A minibinder against a head completion protein

The target is a head completion protein from Enterobacterales. Its binding site combines a helical surface with a strand near the C-terminus. The starting binder has 70 residues, with three helices and a short strand that pairs with the target's strand. All structures and binding outcomes here come from computation, and none has been measured.

Target sequence: MFSGLPQDYSSITVTNDGWWPDTDVADFQSQRSIPASIKTETVASALLMAIGEANAELAAYQSAQRAKGFSSAKDVTGPSAGGVNQLCAQYLKIIFARAKAELMGEITSAEREKANPGQQSEDTRDRLLAEASFAIRNIMGHPRVTVDLI

Starting binder: SIYLRRLANRLYQKYKKIIEELIKIEDKEEAAKLMTEVMNKALEQSYPAEEMLSKFLLENGFKATLTPNQ

Co-folded model of the target and the binder:
């Protein structure tokens, strides 16, 4: 009865704030190779943590887009593929990268890491956090900093 | 997340060391131009790290201004 889903993944919706897209645990597990052996509530908790942090960081952006009349992230104009627009794709990149970074301890234990498991987890976590940072910058329009003497 | 904060702290310490050398430059306009490059590299990697560096700059007589591109 579970044809069409990767074996042992959990199809559970993580609801968002009504403007940013909801996410699905199974989609996250499939796209980021999250082991099915990790408890579903642990995976969902990592997604919720990533959502809370990203939504706080993007709050001014969301307010500006709502003021332009966009009632949801998927209504924001831009390139799209397979029913997912660029904004939502960038947002999901943030959420999934940060959620995976949160789970790296569980992931390395489930995969029976070879040599230097702590260092490999930290290096991978840093890359995931950088990926999320680039996606946030892309959403916010590549803001610039200028330093002046006071 | 503790991991996001740890990354920001590592980046802050890395770029703070560079800024400390730039503060020593006698030509303060040139120092500010070089600090601008450093701050943009920090922003690309971590918004919290840029925020922490901005506060450090302010303590040392330099103001970092974030200009949105929207």

Trial 1. L57F changes a leucine in the binder's third helix that rests on V147 of the target strand. The variant's predicted affinity is level with that of the starting design. Phenylalanine still meets V147, but binder A32 loses its own contact there, so the larger ring may simply redistribute the packing. The starting design stays.

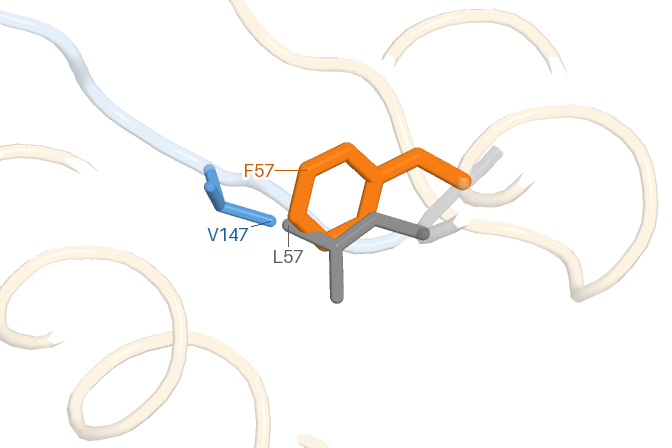
L57F beside target V147, with the old side chain in gray, the new one in orange and target residues in blue. Only one of the repeated predictions is pictured each time, with dashes for its possible hydrogen bonds; the text counts only contacts that most of the models share.

Trial 2. Q45L alters a glutamine in the binder's second helix whose backbone hydrogen-bonds to target S133. Against the target, it makes for an essentially unchanged binder in the prediction. Leucine keeps the backbone bond and adds contact with target F134, a natural nonpolar pairing that brings no evident benefit in this design. It is not adopted.

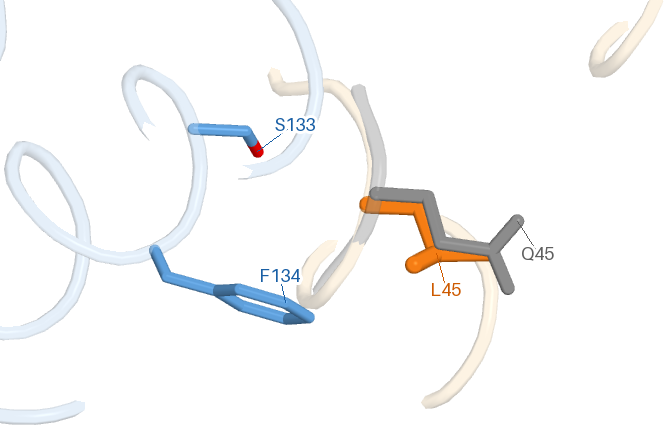
Q45L with target S133 and F134.

Trial 3. L58E puts a charge in the binder's third helix, where leucine only grazes target I150. Following this substitution, the target is predicted to be bound about as well as before. Glutamate is equally peripheral, which probably explains the tolerance, although binder N69 loses a hydrogen bond to the backbone of target G141. The starting design stands.

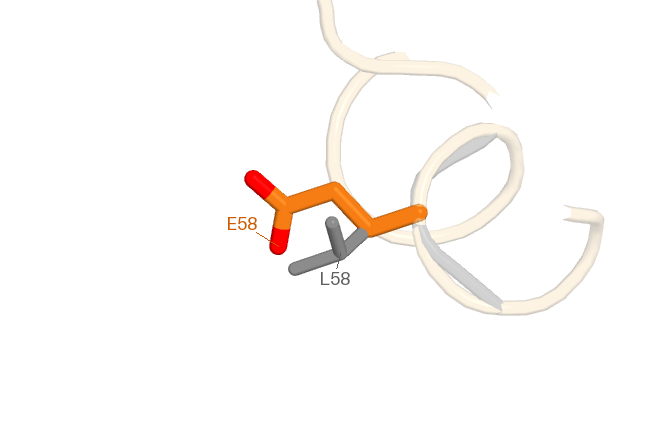
L58E, with the old binder laid onto the new pose and no target residue near enough to draw.

Trial 4. R10Q replaces an arginine in the binder's first helix that forms a salt bridge with target D126. The computed effect on binding is unfavorable. Glutamine, shorter and uncharged, finds no steady partner. Binder S1 also loses its hydrogen bonds to target E53 and E102, and Y3 leaves target R125, despite new contacts made by the binder's tail. The salt bridge likely helps seat the whole first helix, and arginine stays.

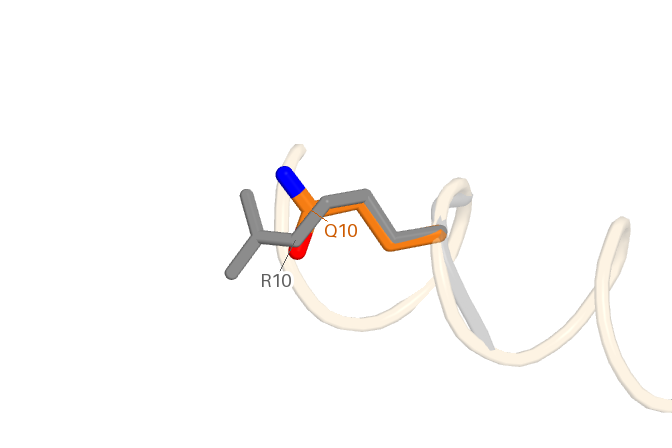
R10Q, with the old binder laid onto the new pose and no target residue within drawing range.

Trial 5. L7Y changes a leucine in the binder's first helix that lies against target L129. The variant shows a large gain in predicted affinity. Tyrosine covers A130 as well as L129, and the backbone of binder S46 gains a hydrogen bond to target S133. Alanine's small side chain plausibly leaves room for a broad ring to settle on the target helix. This becomes the best design so far.

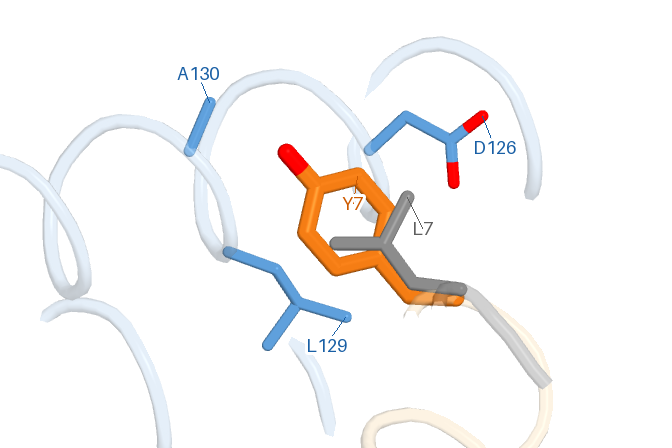
L7Y with target D126, L129 and A130.

Trial 6. T36I replaces a threonine in the binder's second helix that touches target V147 and hydrogen-bonds to its backbone. It makes for a binder of about the same modelled strength. Isoleucine lacks the hydroxyl for that bond but contacts target T146 and V147, while binder A32 and M39 lose touch with V147. The added nonpolar surface may offset these losses. Threonine is retained.

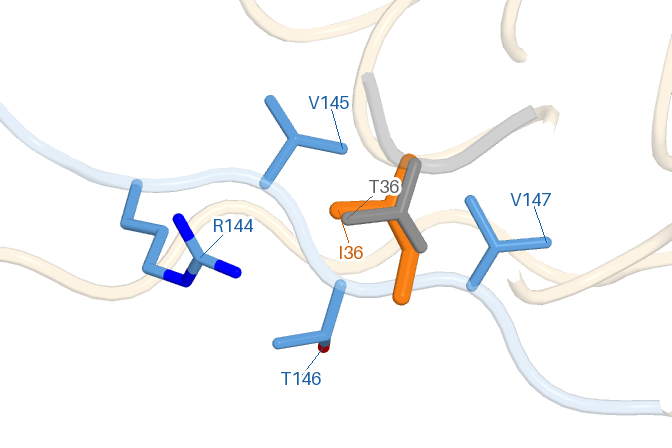
T36I with target R144, V145, T146 and V147.

Trial 7. Y7Q exchanges the binder tyrosine lying over target L129 and A130 for glutamine. The target is then predicted to be bound far more weakly than by the best design so far. Glutamine reaches only L129, and the bond from binder S46 to target S133 disappears. A flexible polar chain seems a poor cover for this nonpolar patch, so tyrosine remains.

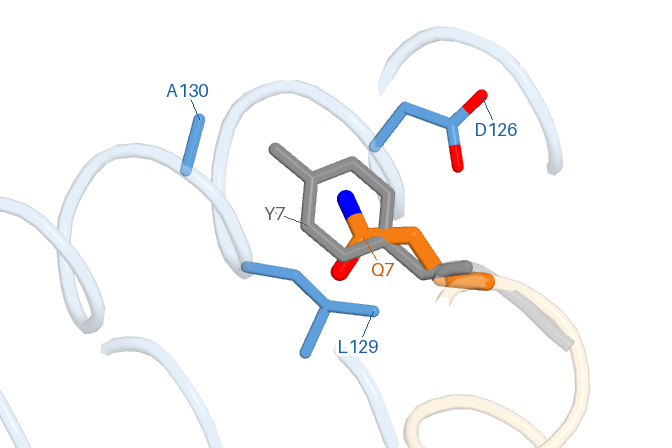
Y7Q with target D126, L129 and A130.

Trial 8. S1N alters the binder's first residue, which touches target M49, hydrogen-bonds to E102 and bonds through its backbone to E53. The predicted effect on binding is unfavorable. Asparagine keeps the backbone bond and leans on E53, but gives up M49 and E102. Serine's short hydroxyl probably fits between these acidic residues better than a bulkier amide, and it is kept.

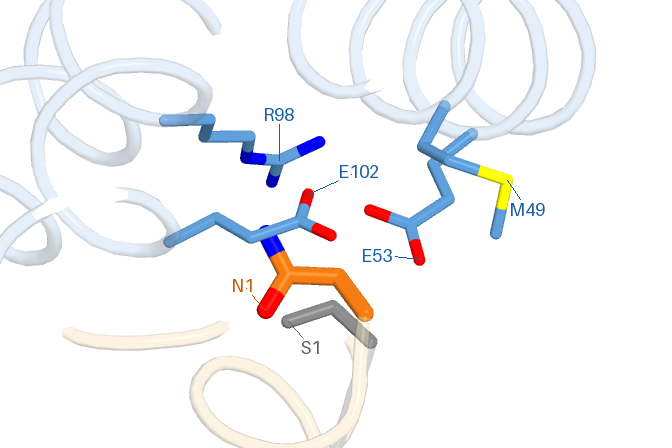
S1N with target M49, E53, R98 and E102.

Trial 9. G61N adds a side chain in the loop before the binder's strand, where glycine makes a backbone hydrogen bond with the backbone of target I150. Predicted affinity is roughly at parity. The bond persists, perhaps because asparagine can adopt many of the turn conformations open to glycine. The substitution is set aside.

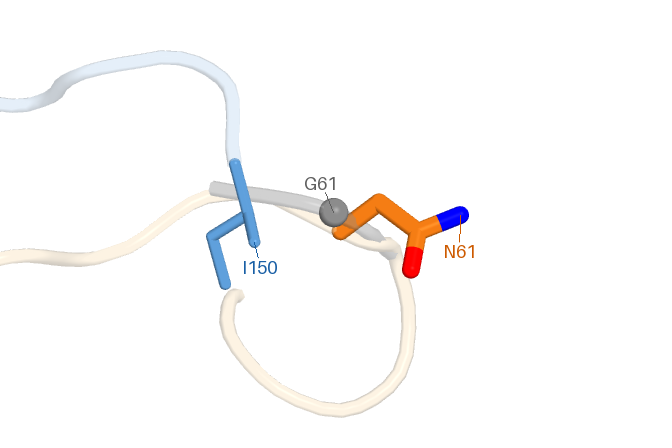
G61N beside target I150.

Trial 10. K63E reverses a charge in the binder's strand, at a residue that pairs with the backbone of target D148 and touches I150. The result is a binder of similar predicted strength. Both contacts survive, even with an acid now opposite D148, suggesting that the backbone matters more here than the charge. Lysine stays.

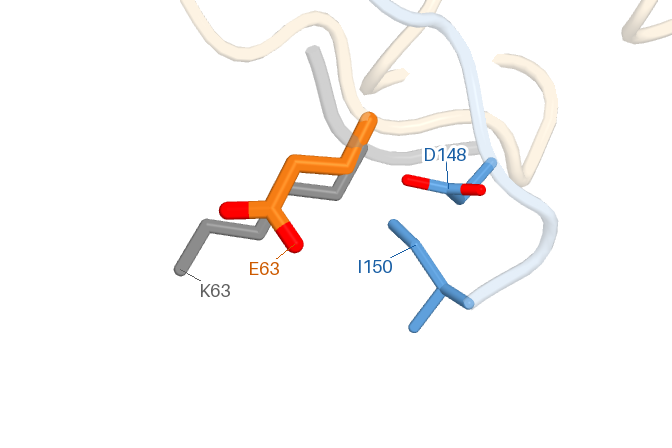
K63E with target D148 and I150.

Trial 11. K28M+N69L changes two binder residues: a second-helix lysine touching target L149, and a tail asparagine that touches target G141 and hydrogen-bonds to its backbone. The target is expected to be bound about as well as by the best design so far. Methionine keeps the L149 contact, while leucine trades G141 for target H142 and R144. Both positions may be permissive, though opposing effects could cancel. Neither substitution is carried forward.

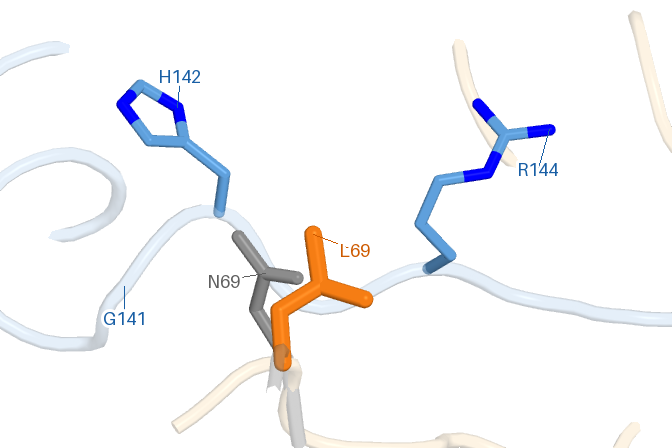
N69L with target G141, H142 and R144.

Trial 12. L66P places proline in the binder's strand, where leucine contacts target P143. The computed effect on binding is neutral. Proline still meets P143, and binder T67 gains hydrogen bonds to target T146 and the backbone of R144. Meanwhile binder M39 and N40 lose packing on target V145, and L43 leaves P143. The gains and losses appear to balance, and leucine is retained.

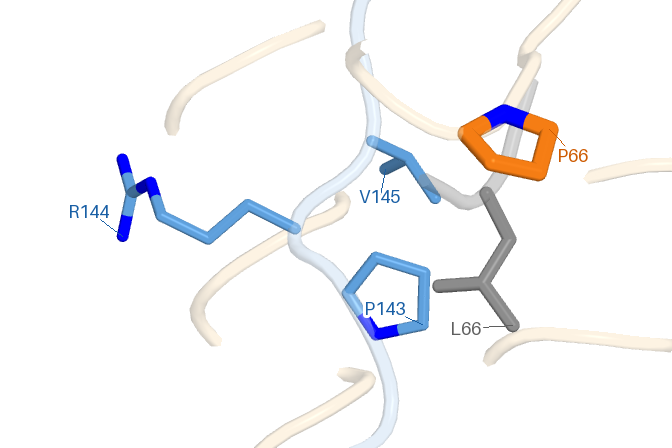
L66P with target P143, R144 and V145, the old binder laid onto the new pose.

Trial 13. F62Y adds a hydroxyl to a ring in the binder's strand that sits against target V147 and L149. Predicted affinity stays about level. Tyrosine makes the same contacts and its hydroxyl gains no hydrogen bond to the target, so the shared ring probably does the work. The best design so far is unchanged.

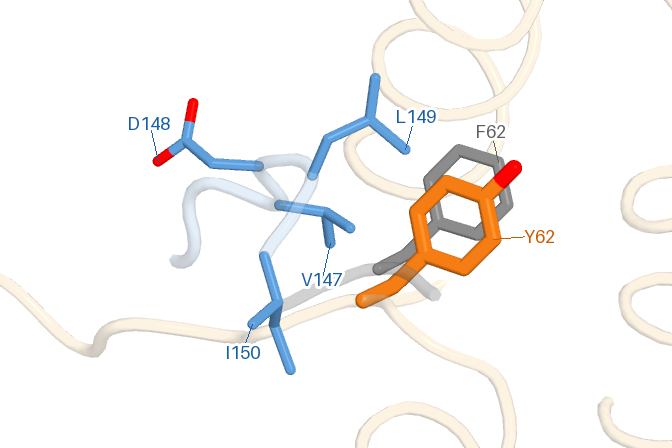
F62Y with target V147, D148, L149 and I150.

Trial 14. Y7N puts asparagine in place of the binder tyrosine covering target L129 and A130. It makes for a much weaker binder in the prediction. Asparagine has no steady contact with the target. The salt bridge from binder R10 to target D126 also goes, as do the backbone bonds from binder E44 and S46 to target S133. The ring therefore seems to support neighboring interactions in a way that a small amide cannot, and it stays.

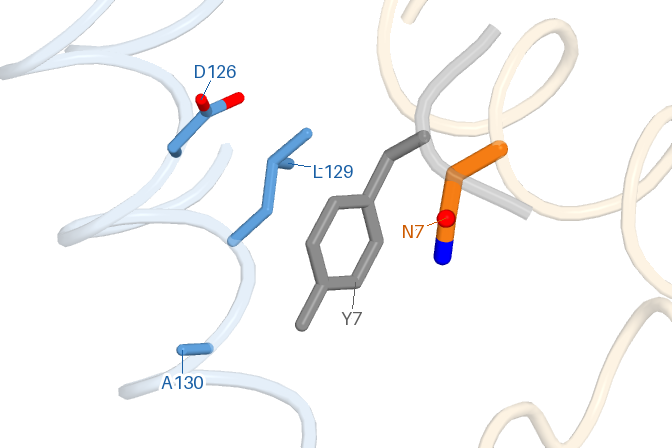
Y7N with target D126, L129 and A130.

Trial 15. S46Y+Y47M alters the start of the binder's third helix and the loop before it. The serine's backbone bonds to target S133, and the tyrosine lies against target I136, M140 and P143. With both substitutions, the target is predicted to be bound better than by the best design so far. Yet Y46 only skims target R98 and S133, and M47 hardly reaches P143. Binder L43 gains target R144, while E44 loses R137 and N69 loses its bond to G141. These contacts do not explain the gain, and neither substitution can be credited alone. Both are carried forward.

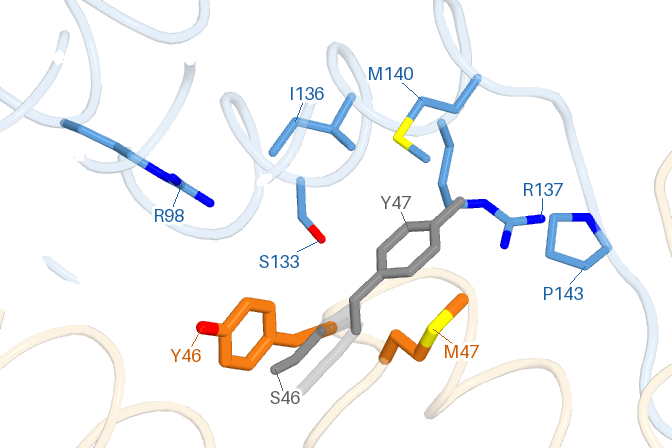
S46Y+Y47M with target R98, S133, I136, R137, M140 and P143.

Trial 16. Y7W enlarges the binder's ring at position 7, which now touches target D126, L129 and A130. The predicted effect on binding is neutral. Tryptophan holds L129 and A130 and exchanges D126 for S133, while binder E44 regains target R137. Taken with leucine, glutamine and asparagine, this suggests that the patch rewards a large aromatic face without requiring tyrosine's hydroxyl. Tyrosine is kept.

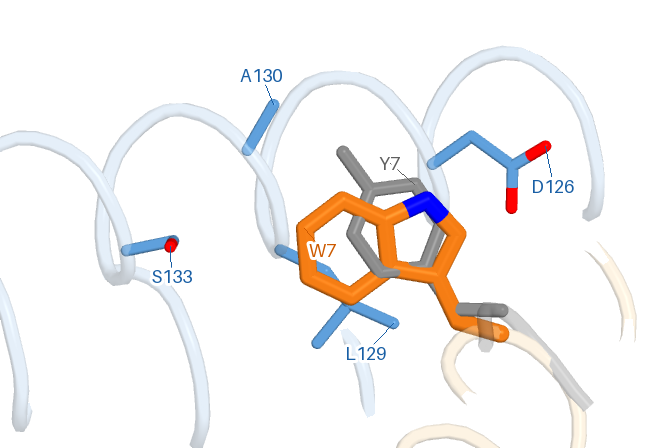
Y7W with target D126, L129, A130 and S133.

Trial 17. L4W+P68E replaces a leucine in the binder's first helix that contacts target R98 and L129, and a tail proline that brushes target P143. The variant shows a loss of predicted affinity. Tryptophan keeps the old contacts, extends to target S133 and I136, and hydrogen-bonds to target E57. Glutamate has no lasting partner, and binder L43 loses P143 as M47 gains target M140. Crowding by the ring or a looser tail could be responsible, but the two cannot be separated. Neither is adopted.

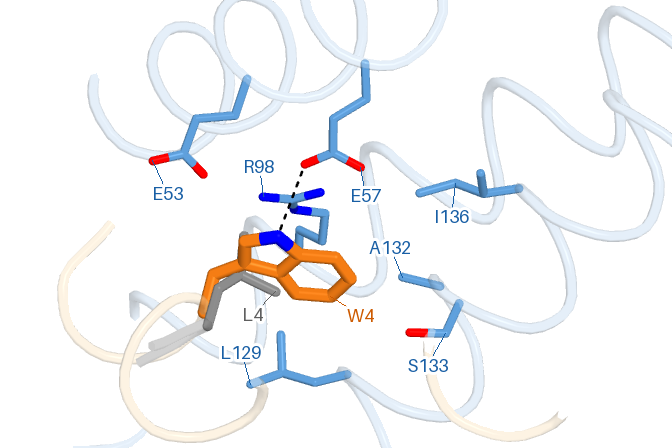
L4W with target E53, E57, R98, L129, S133 and I136.

Trial 18. L43Y changes a leucine in the binder's second helix that nestles against target P143, R144 and V145. It makes for a weaker binder in the model. Tyrosine keeps P143 and V145 but swaps R144 for R137, while binder R10 and E44 pick up target E122 and R137 respectively. The added contacts do not account for the loss, though a rigid ring may fit the start of the target strand less well. Leucine stays.

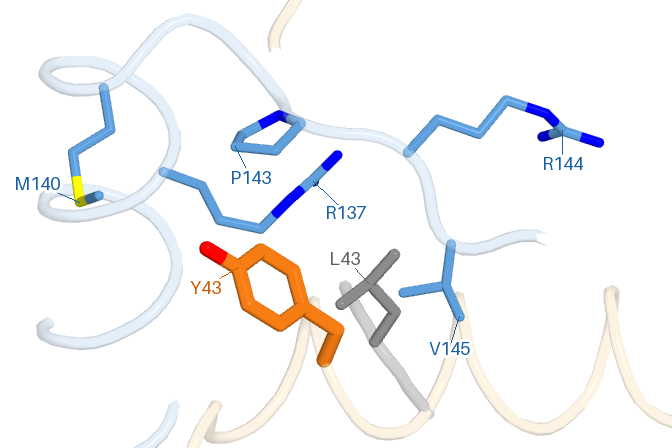
L43Y with target R137, M140, P143, R144 and V145.

Trial 19. Q45L returns to the binder glutamine whose backbone bonds to target S133, now in a design carrying L7Y+S46Y+Y47M. The target is predicted to be bound better than by the best design so far. As in trial 2, leucine keeps the bond and adds contact with target F134. The intervening substitutions may let this nonpolar pairing count for more, although the contacts do not show how. Q45L is adopted.

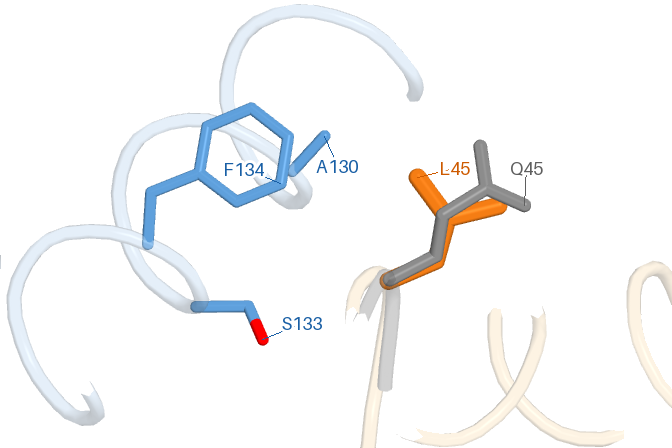
Q45L with target A130, S133 and F134.

The best design overall carries L7Y+Q45L+S46Y+Y47M. Its interface is modelled with confidence, and it is predicted to bind far better than the starting design.

Final binder: SIYLRRYANRLYQKYKKIIEELIKIEDKEEAAKLMTEVMNKALELYMPAEEMLSKFLLENGFKATLTPNQ

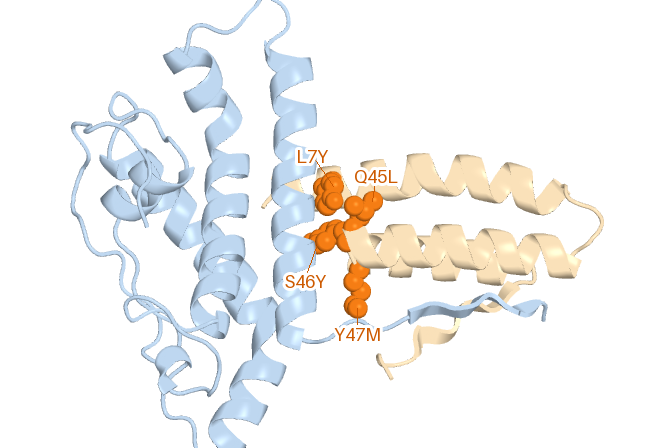
The final complex, with the target in pale blue, the binder in pale orange and the side chains that differ from the start as orange spheres.

On the target's helical surface, the predictions favor a large aromatic residue, tyrosine or tryptophan, at binder position 7 over target L129 and A130. They also favor arginine at 10 facing target D126 and serine at 1 beside target E53 and E102. Leucine at 45, against target F134, helps in the design that already has Y7, Y46 and M47, and the last two are supported only as a pair.

Along the target's strand, the favored design keeps backbone pairing through binder positions 63, 65 and 67, with nonpolar side chains around target V145, V147 and L149 and leucine at binder position 43. The substitutions tried at 36, 57, 61, 62, 63 and 66 are tolerated without predicted gain. The predictions argue against amide side chains at binder positions 1, 7 and 10, tyrosine at 43, and the combination L4W+P68E. Added contacts alone do not reliably improve predicted binding to this target.